# Mutating an antibody Fv against ApaG

The target is the Co2+/Mg2+ efflux protein ApaG from Deinococcus.

Target sequence: MPRPAPPYQSAALPVRVTVHAQAHHLPQYSRPEGQCFAYVVRLENEDDQTWRLISRYWLITDSKGRCTEVEGEGVVGQQPLLAAGAVFVYDSFVTVPDAPARMAGHYIMENAWGERCQVEISAFRLVVDERLLN

Starting Fv, numbered sequentially along each chain: VH: QVQLVQSGAEVKKPGASVKVSCKASGYIFTDGLMNWMRQAPGQGLEWMGWINTDTGVPTYADKFQGRVTFTLDTSISTAYMELSRLRSDDTAVYYCARNPGLSASSGYFSIWGQGTLVTVSS VL: DVVMTQSPLSLPVTLGQPASISCRSSQSVRIYRGIDRLHWYLQKPGQSPQLLIYEVSNRASGVPDRFSGSGSGTDFTLKISRVEAEDVGVYYCMQSAYIPFTFGQGTKLEIK

Predicted complex (target, then binder):
């Protein structure tokens, strides 16, 4: 195999889109068999060109090592277009059988010429002991 | 336009199972919660639980835990509710409903299916 | 479970007159971000429920301004300033602060 296809094609070096994510435990939506978290994601386009969010991928790993993969078009029913300097924030829910858990993943972004890149989402934790953040 | 279209009415005997479908159109299906409610004849509304259409993970009201199963077929934008070991007091109209489209964390139902009557009789 | 109690359960009203429906929760329905998770639905005869008011006081799209909601904590009210024939049906409050989500018993509004 002369080269890896997707990571090399992502043009990761020149793309300056950053992702920050944070989770908050929702005890009111949680059961002993599953812990519910709201997670808030902030994307910032620090690049000088416009990028459209095409799709998301999540890998969710619970405390017992069980993995859930999520893949789908857009986020929250949208494929947002991020002009240079734009910020996009959204939230969603996730329920895991056992906490603490980890979420990590990536977005596929597309520019005006149809070129695609992969923007990584650094892992963040889903922890019940978030009282200091509230 | 956003809609939820449910499968047709069902007549079942006690001890059987029923599976109701809820097909979504007019929005991206896999980014929200699909809720299920029921309403016995002449009675009020009762929440049965939800399924996260992104992860496929359900949450059930305790009353239905062990008898109800929520599933998805994302390739056709459809959610399913299956209720097993039916009793006569499970006779009701069953509804699917979803949250508004811009936040999955909203806890109110802006779009409802038309309802599916399930009759359980000996 | 959070118990939602509506009154009255039956509300006969003369066309053109105001109507008021009370909804009380057995505990506060305000959880995070300070938002009361109390909503109102109308189920017209033979129809599925439709969202009327969300988060206490916000009218859903297409809902006439004669409908208004108010309250906080555990005590909530839906008002119709002038009842019309199309307002006939059963009104439900619902809380979504805690699972299971729970509805009031319903208030049947009818024209006398």
């Amino acid at each position: 195999m002369p080269r890896p296809a997707p990571p090399y094609q992502s043009a990761a070096l020149p793309v300056r889109v950053t992702v920050h994510a944070q989770a908050h435990h929702l005890p009111q939506y949680s059961r002993p068999e599953g812990q519910c978290f709201a997670y808030v994601v902030r994307l910032e386009n620090e690049d000088d060109q416009t990028w459209r969010l095409i799709s998301r991928y999540w890998l969710i790993t619970d405390s017992k090592g069980r993995c859930t993969e999520v893949e789908g078009e857009g986020v929250v029913g949208q494929q947002p277009l991020l002009a240079a300097g734009a910020v996009f924030v959204y939230d969603s829910f996730v329920t895991v059988p056992d906490a603490p858990a980890r979420m990590a993943g990536h977005y596929i972004m597309e520019n005006a010429w149809g070129e695609r890149c992969q923007v990584e989402i650094s892992a963040f934790r889903l922890v019940v002991d978030e009282r200091l953040l509230n | 336009q956003v809609q939820l279209v449910q499968s047709g009415a069902e007549v079942k005997k006690p001890g059987a199972s029923v599976k109701v479908s809820c097909k979504a159109s007019g929005y991206i299906f896999t980014d929200g919660l699909m809720n299920w409610m029921r309403q016995a004849p002449g009675q009020g509304l009762e929440w049965m639980g939800w399924i996260n259409t992104d992860t496929g993970v359900p949450t059930y009201a305790d009353k239905f835990q062990g008898r109800v199963t929520f599933t998805l077929d994302t390739s056709i934008s459809t959610a399913y509710m299956e209720l097993s070991r039916l009793r006569s007091d499970d006779t009701a109209v069953y509804y699917c409903a979803r949250n508004p489209g811009l936040s999955a964390s909203s806890g109110y139902f802006s779009i409802w299916g038309q309802g599916t009557l399930v009759t359980v009789s000996s | 479970d959070v118990v939602m109690t509506q009154s009255p359960l039956s509300l006969p009203v003369t066309l053109g007159q105001p109507a008021s429906i009370s909804c009380r929760s057995s505990q506060s329905v305000r959880i995070y971000r300070g938002i009361d998770r109390l909503h109102w639905y109308l189920q017209k005869p033979g129809q599925s429920p439709q969202l009327l008011i969300y988060e206490v006081s916000n009218r859903a799209s297409g809902v006439p301004d004669r409908f208004s909601g108010s309250g906080s904590g555990t005590d909530f009210t839906l008002k119709i300033s002038r009842v019309e024939a199309e307002d006939v049906g059963v009104y439900y409050c619902m809380q979504s602060a805690y699972i299971p989500f729970t509805f009031g018993q319903g208030t049947k509004l009818e024209i006398k």

All structures and binding outcomes here are computed predictions, not measurements.

## Variant 1

In the starting design, our first reference, heavy Asp54 forms a salt bridge with target Arg56 and rests against Val70, while light Phe101 lies against target Tyr29. Does heavy D54M + light F101V reduce binding?

Yes, predicted binding falls sharply. No reliable pose emerges, but losing both a charge pair and an aromatic contact is a plausible cause.

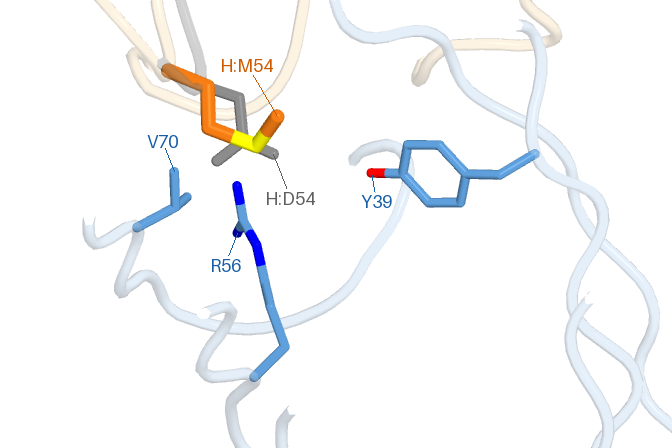
Heavy D54M near target Tyr39, Arg56 and Val70, with the old side chain gray, the new one orange and target residues blue. Here and below, any dashes link polar atoms that lie close in one sampled model; the text counts only contacts that most of the models share.

## Variant 2

Light Pro100 grazes target Arg31, and its neighbor Phe101 meets target Tyr29. Say we introduce light P100M + F101V: gain, loss, or no real change?

A predicted loss, again without a trustworthy pose. Both variants containing light F101V fare worse, which suggests the ring matters, though neither tests it alone.

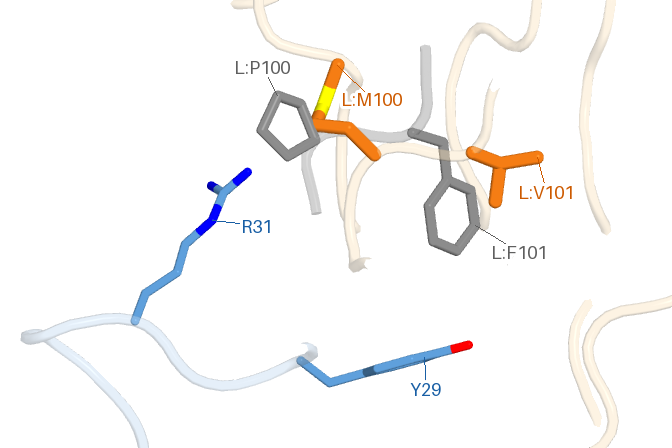
Light P100M + F101V beside target Tyr29 and Arg31.

## Variant 3

Heavy Ala104 sits against target Ser92. Light Ile99 touches target Tyr29 and Arg31 and shares a backbone hydrogen bond with Gln28. Where does heavy A104S + light I99L land relative to the reference?

Below it in predicted binding. The modelled complex is too uncertain to show why such conservative changes hurt.

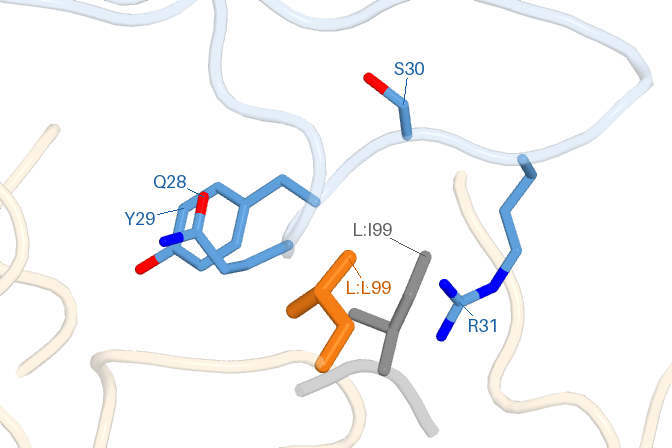
Light I99L with target Gln28, Tyr29, Ser30 and Arg31.

## Variant 4

Heavy Asp31, in CDR-H1, leans on target Val76 and hydrogen-bonds to the Gly77 backbone. Up, down, or flat: how does heavy D31G affect binding?

Up, by a large predicted margin, making this the new reference. Heavy Gly31 only brushes target Arg56, and heavy Thr30 loses its backbone bond to that residue. Elsewhere, new backbone hydrogen bonds join heavy Ala104 to target Asp91 and light Arg30 to target Gln28, while light Ile31 reaches target Leu26. Removing the aspartate may let the whole Fv settle more favorably.

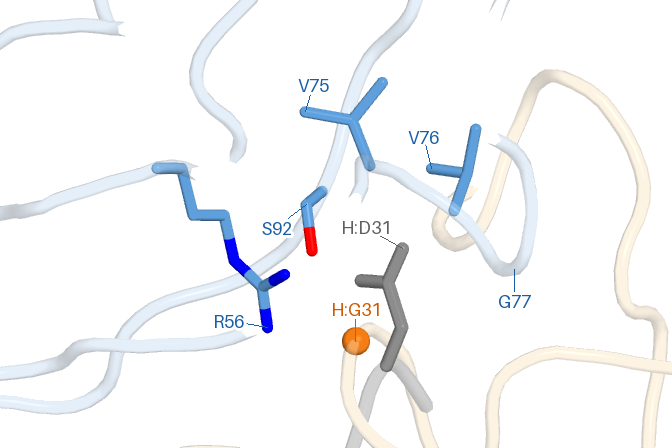
Heavy D31G among target Arg56, Val75, Val76, Gly77 and Ser92.

## Variant 5

Light Ile31 contacts target Leu26, Gln28 and Tyr29, and light Ser96 makes a backbone hydrogen bond to that tyrosine. Does light I31S + S96I undermine what the reference does well?

No, it is predicted to keep pace, and the reference stays. Light Ser31 has no lasting contact and light Arg30 loses its bond to target Gln28, at little apparent net cost. Light Ile96 keeps the backbone bond, which needs no particular side chain.

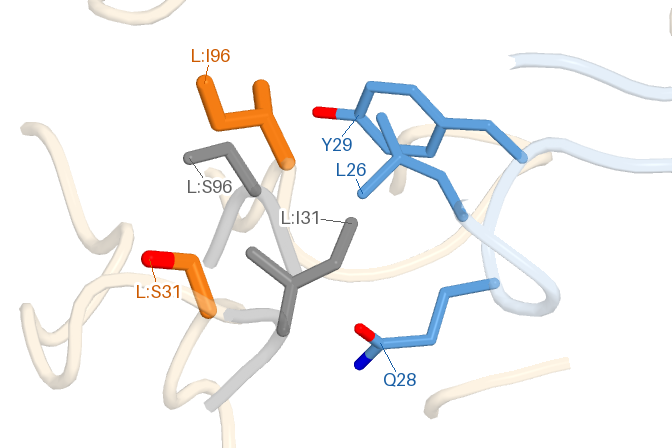
Light I31S + S96I near target Leu26, Gln28 and Tyr29.

## Variant 6

Heavy Ile28 covers target Glu73, Gly77, Gln78 and Gln79. Light Tyr32 lies against target His24, Leu26 and Ala38 and hydrogen-bonds to Asp91. Would heavy I28V + light Y32I disrupt binding?

Yes, severely, according to the prediction. Heavy Val28 makes no stable contact, light Ile32 retains only target Leu26, and light Arg30 and Ala97 lose their bonds to target Gln28. The smaller side chains probably loosen two patches at once, though their shares cannot be separated.

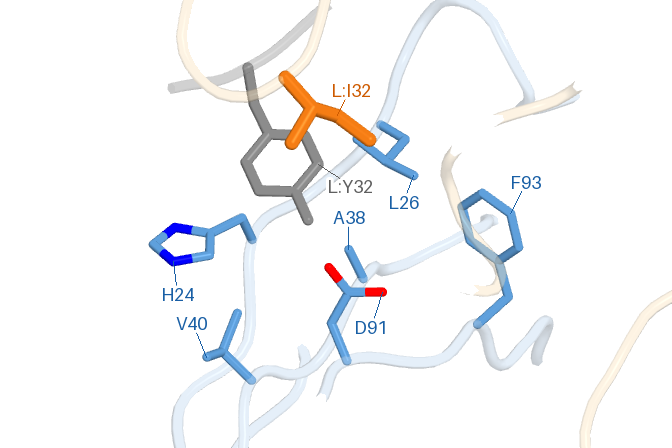
Light Y32I with target His24, Leu26, Ala38, Asp91 and Phe93.

## Variant 7

Heavy Asp54, in CDR-H2, pairs with target Arg56 and touches Val70, both on strands. Does heavy D54G reduce binding?

Yes, modelled binding drops. Glycine scarcely reaches either residue, and added contact between heavy Thr55 and target Val70 does not compensate. The negative charge facing the arginine seems valuable, consistent with the earlier methionine variant.

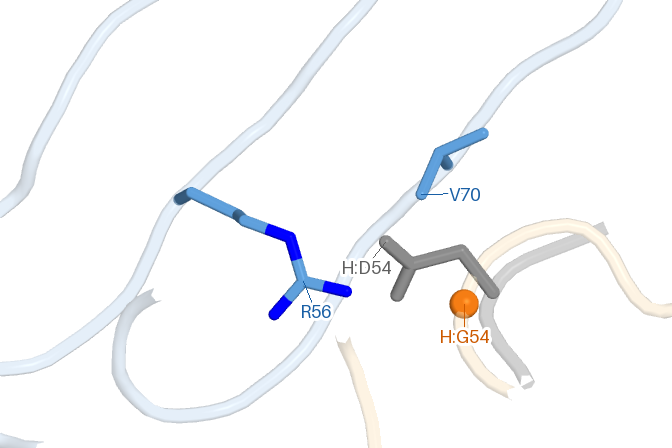
Heavy D54G beside target Arg56 and Val70.

## Variant 8

Heavy Pro100, in CDR-H3, skims target Val76, while light Ile31, in CDR-L1, meets target Leu26, Gln28 and Tyr29. Suppose we make heavy P100T + light I31F: gain, loss, or no real change?

A predicted gain, and both mutations enter the reference. Each new residue keeps its predecessor's partners. Light Arg37 gains a hydrogen bond to target Tyr29, while those from light Tyr32 to target Asp91 and light Ile99 to target Gln28 disappear. The broad ring may fit this patch better, or replacing proline may relax CDR-H3; the contacts do not settle it.

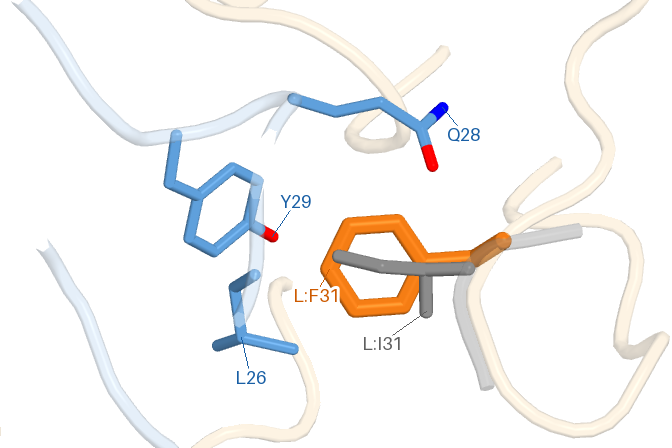
Light I31F against target Leu26, Gln28 and Tyr29.

## Variant 9

Light Arg37 now hydrogen-bonds to target Tyr29. Where does light R37K land relative to the reference?

On par in the prediction, so it is not kept. The shorter lysine finds no consistent partner, but light Ile99 regains its backbone bond with target Gln28. The arginine's bond appears dispensable.

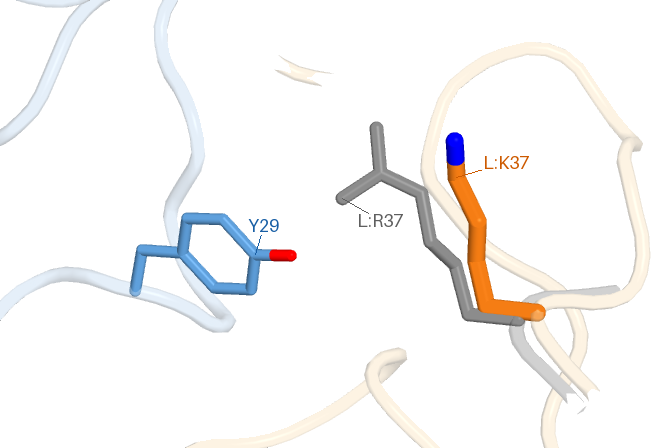
Light R37K near target Tyr29.

## Variant 10

Light Arg30 makes a backbone hydrogen bond to target Gln28. Does light R30L send binding up, send it down, or leave it flat?

Computed binding is flat, and the reference stands. Leucine preserves the bond, probably because the main chain does the work. Light Tyr32 trades its contact with target Ala38 for a backbone bond to Gln28.

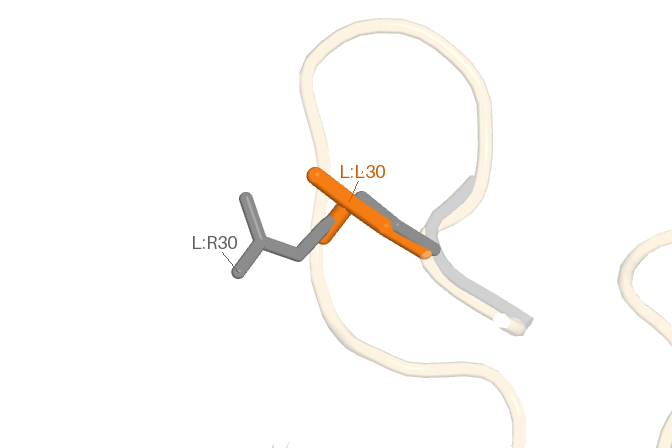
Light R30L, with no target residue close enough to draw.

## Variant 11

Heavy Thr100 only grazes target Val76, and light Ser96 has its backbone bond to target Tyr29. Does heavy T100I + light S96T undermine the reference?

No, predicted binding keeps pace, though neither mutation is carried forward. Heavy Ile100 has no persistent contact and heavy Tyr60 loses a backbone bond to target Arg31. Light Thr96 holds the same bond as serine and isoleucine, suggesting a tolerant position.

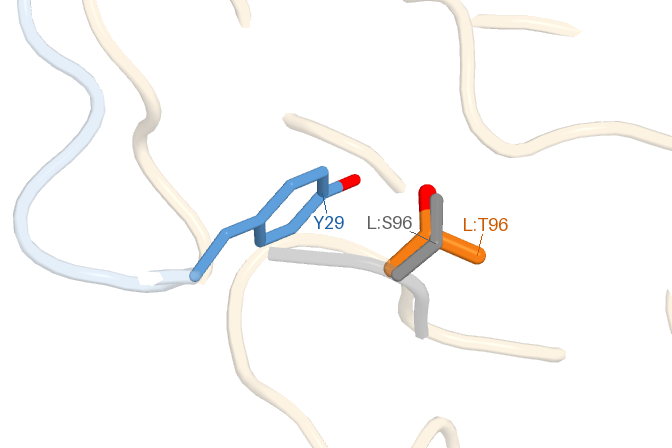
Light S96T beside target Tyr29.

## Variant 12

Heavy Thr55, in CDR-H2, just reaches target Thr68 and Val70, while light Arg37 bonds to target Tyr29. Would heavy T55Q + light R37M disrupt binding?

No, it enhances predicted binding and becomes the reference. Heavy Gln55 rests on target Val94 and hydrogen-bonds to the Thr95 backbone. Light Met37 merely brushes target Tyr29, and light Ile99 recovers its bond with target Gln28. Glutamine's longer reach and polar tip plausibly suit this strand, although neither mutation is tested alone.

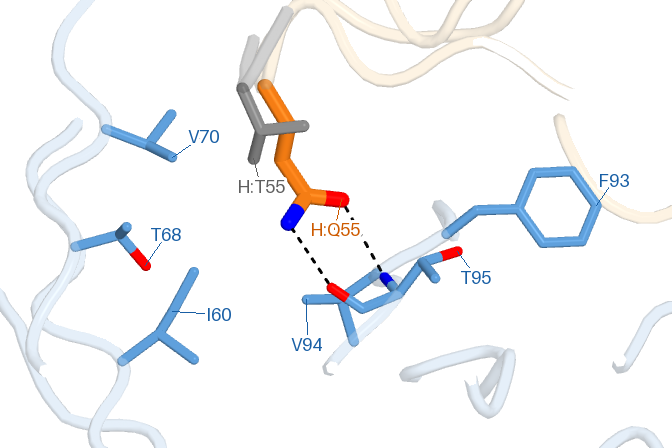
Heavy T55Q among target Thr68, Val70, Phe93, Val94 and Thr95.

## Variant 13

Heavy Ile28 spans target Glu73 and Gly77 through Gln79, and light Phe31 covers target Leu26, Gln28 and Tyr29. Does heavy I28T + light F31L reduce binding?

No, binding is expected to hold, and the reference is unchanged. Heavy Thr28 keeps target Glu73 and Gly77, while light Leu31 keeps all three partners. Partial coverage of the first patch and a nonaromatic hydrophobe at the second apparently suffice.

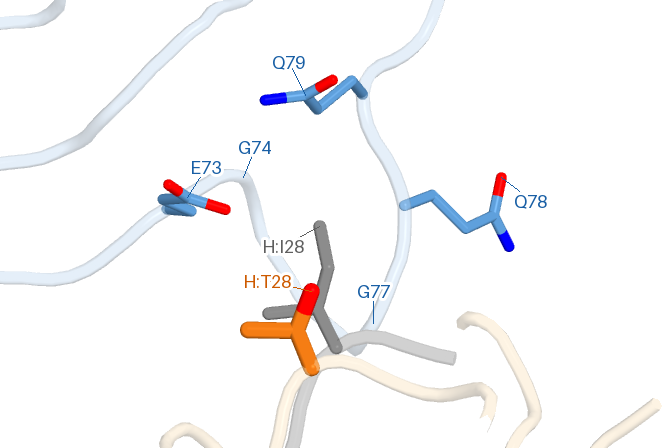
Heavy I28T with target Glu73, Gly74, Gly77, Gln78 and Gln79.

## Variant 14

Heavy Gln55 engages target Val94 and Thr95, while light Phe31 lies over target Leu26, Gln28 and Tyr29. Say we build heavy Q55W + light F31V: gain, loss, or no real change?

A large predicted loss. Heavy Trp55 contacts target Tyr39, Trp58, Ile60, Val70, Val94 and Met103 and bonds to the Phe93 backbone. Yet light Val31 only skims target Gln28, heavy Ile28 loses target Glu73 and Gln79, and heavy Asp54 leaves target Val70. The bulky indole may shift the Fv, valine may cover too little, or both. Extensive local contact need not improve the whole interface.

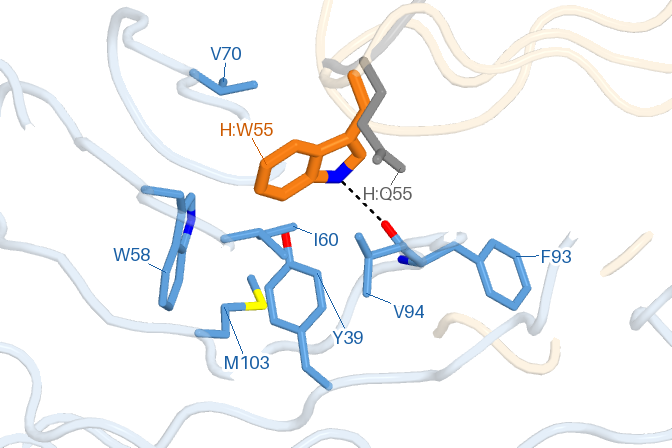
Heavy Q55W among target Tyr39, Trp58, Ile60, Val70, Phe93, Val94 and Met103.

## Variant 15

Light Ile99, in CDR-L3, shares a backbone bond with target Gln28 and touches Tyr29 and Arg31. Where does light I99L land relative to the reference?

Level with it in predicted binding, so isoleucine stays. Leucine retains only target Tyr29, which seems enough. This points toward heavy A104S as the liability in variant 3, though the background differs.

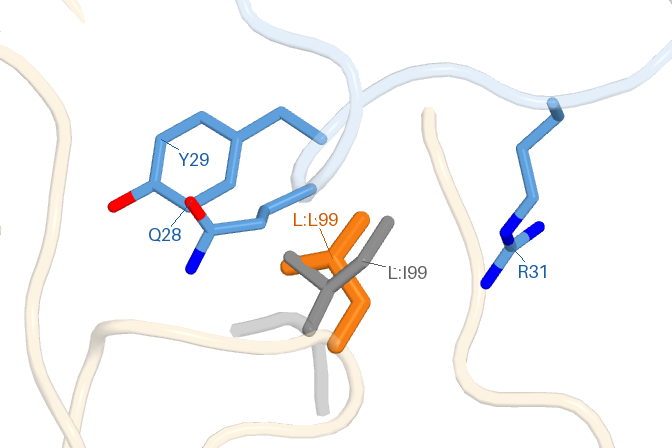
Light I99L near target Gln28, Tyr29 and Arg31.

## Variant 16

Light Arg30 and Ile99 both make backbone bonds to target Gln28, and the isoleucine also meets target Tyr29 and Arg31. Up, down, or flat: how does light R30L + I99L affect binding?

Flat, by prediction, leaving the reference in place. Light Leu30 keeps its bond and light Leu99 touches only target Tyr29, just as each does separately.

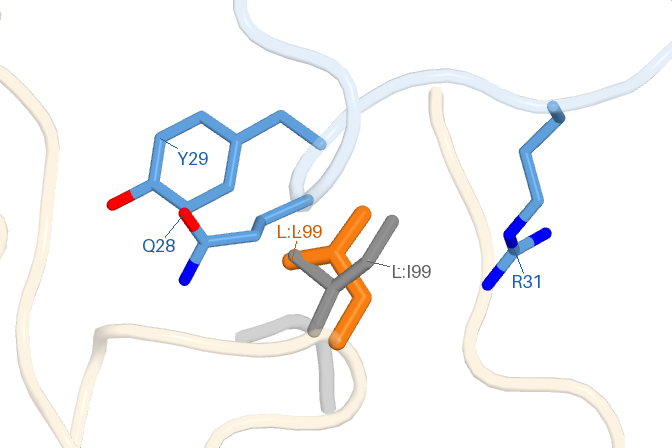
Light I99L, from the double mutant, with target Gln28, Tyr29 and Arg31.

## What ApaG wants from a binder

The best design is variant 12, which carries heavy D31G + T55Q + P100T and light I31F + R37M. Its predicted binding is far better than the start's, and its interface is confidently modelled.

Final sequence: VH: QVQLVQSGAEVKKPGASVKVSCKASGYIFTGGLMNWMRQAPGQGLEWMGWINTDQGVPTYADKFQGRVTFTLDTSISTAYMELSRLRSDDTAVYYCARNTGLSASSGYFSIWGQGTLVTVSS VL: DVVMTQSPLSLPVTLGQPASISCRSSQSVRFYRGIDMLHWYLQKPGQSPQLLIYEVSNRASGVPDRFSGSGSGTDFTLKISRVEAEDVGVYYCMQSAYIPFTFGQGTKLEIK

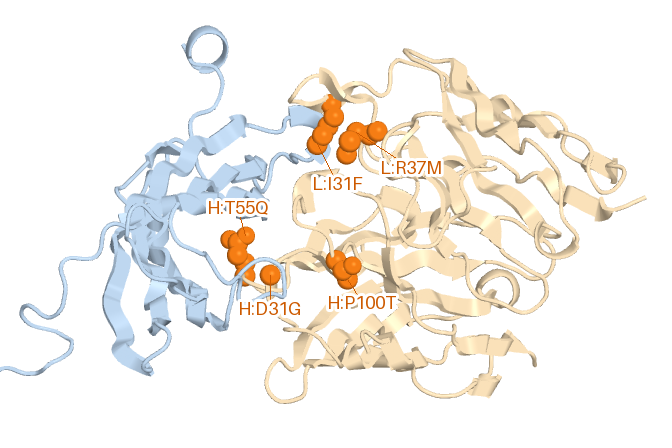
The final complex, with the target pale blue, the binder pale orange and side chains that differ from the start as orange spheres.

On the heavy chain, the predictions favor glycine at 31 and an acidic side chain at 54 facing target Arg56, each supported by a single mutation. With less certainty, they favor a slender polar residue at heavy 55 that reaches the target Thr95 backbone. Heavy Leu102 through Ser105 hydrogen-bond to target Asp91, with alanine apparently preferred at heavy 104, and heavy 28 suits a side chain that stays on target Glu73 and Gly77.

On the light chain, they favor hydrophobic coverage around target Leu26 and Tyr29: phenylalanine or leucine at light 31, tyrosine at 32, isoleucine or leucine at 99, and phenylalanine at 101. Serine at light 31 is nonetheless tolerated in one pairing. Light 30 and 96 bond through the backbone and accept varied side chains, and light 37 needs no charge.

The predictions argue against removing the heavy Asp54 charge. From paired mutations only, they also discourage replacing the rings of light Tyr32 and Phe101, or combining tryptophan at heavy 55 with valine at light 31.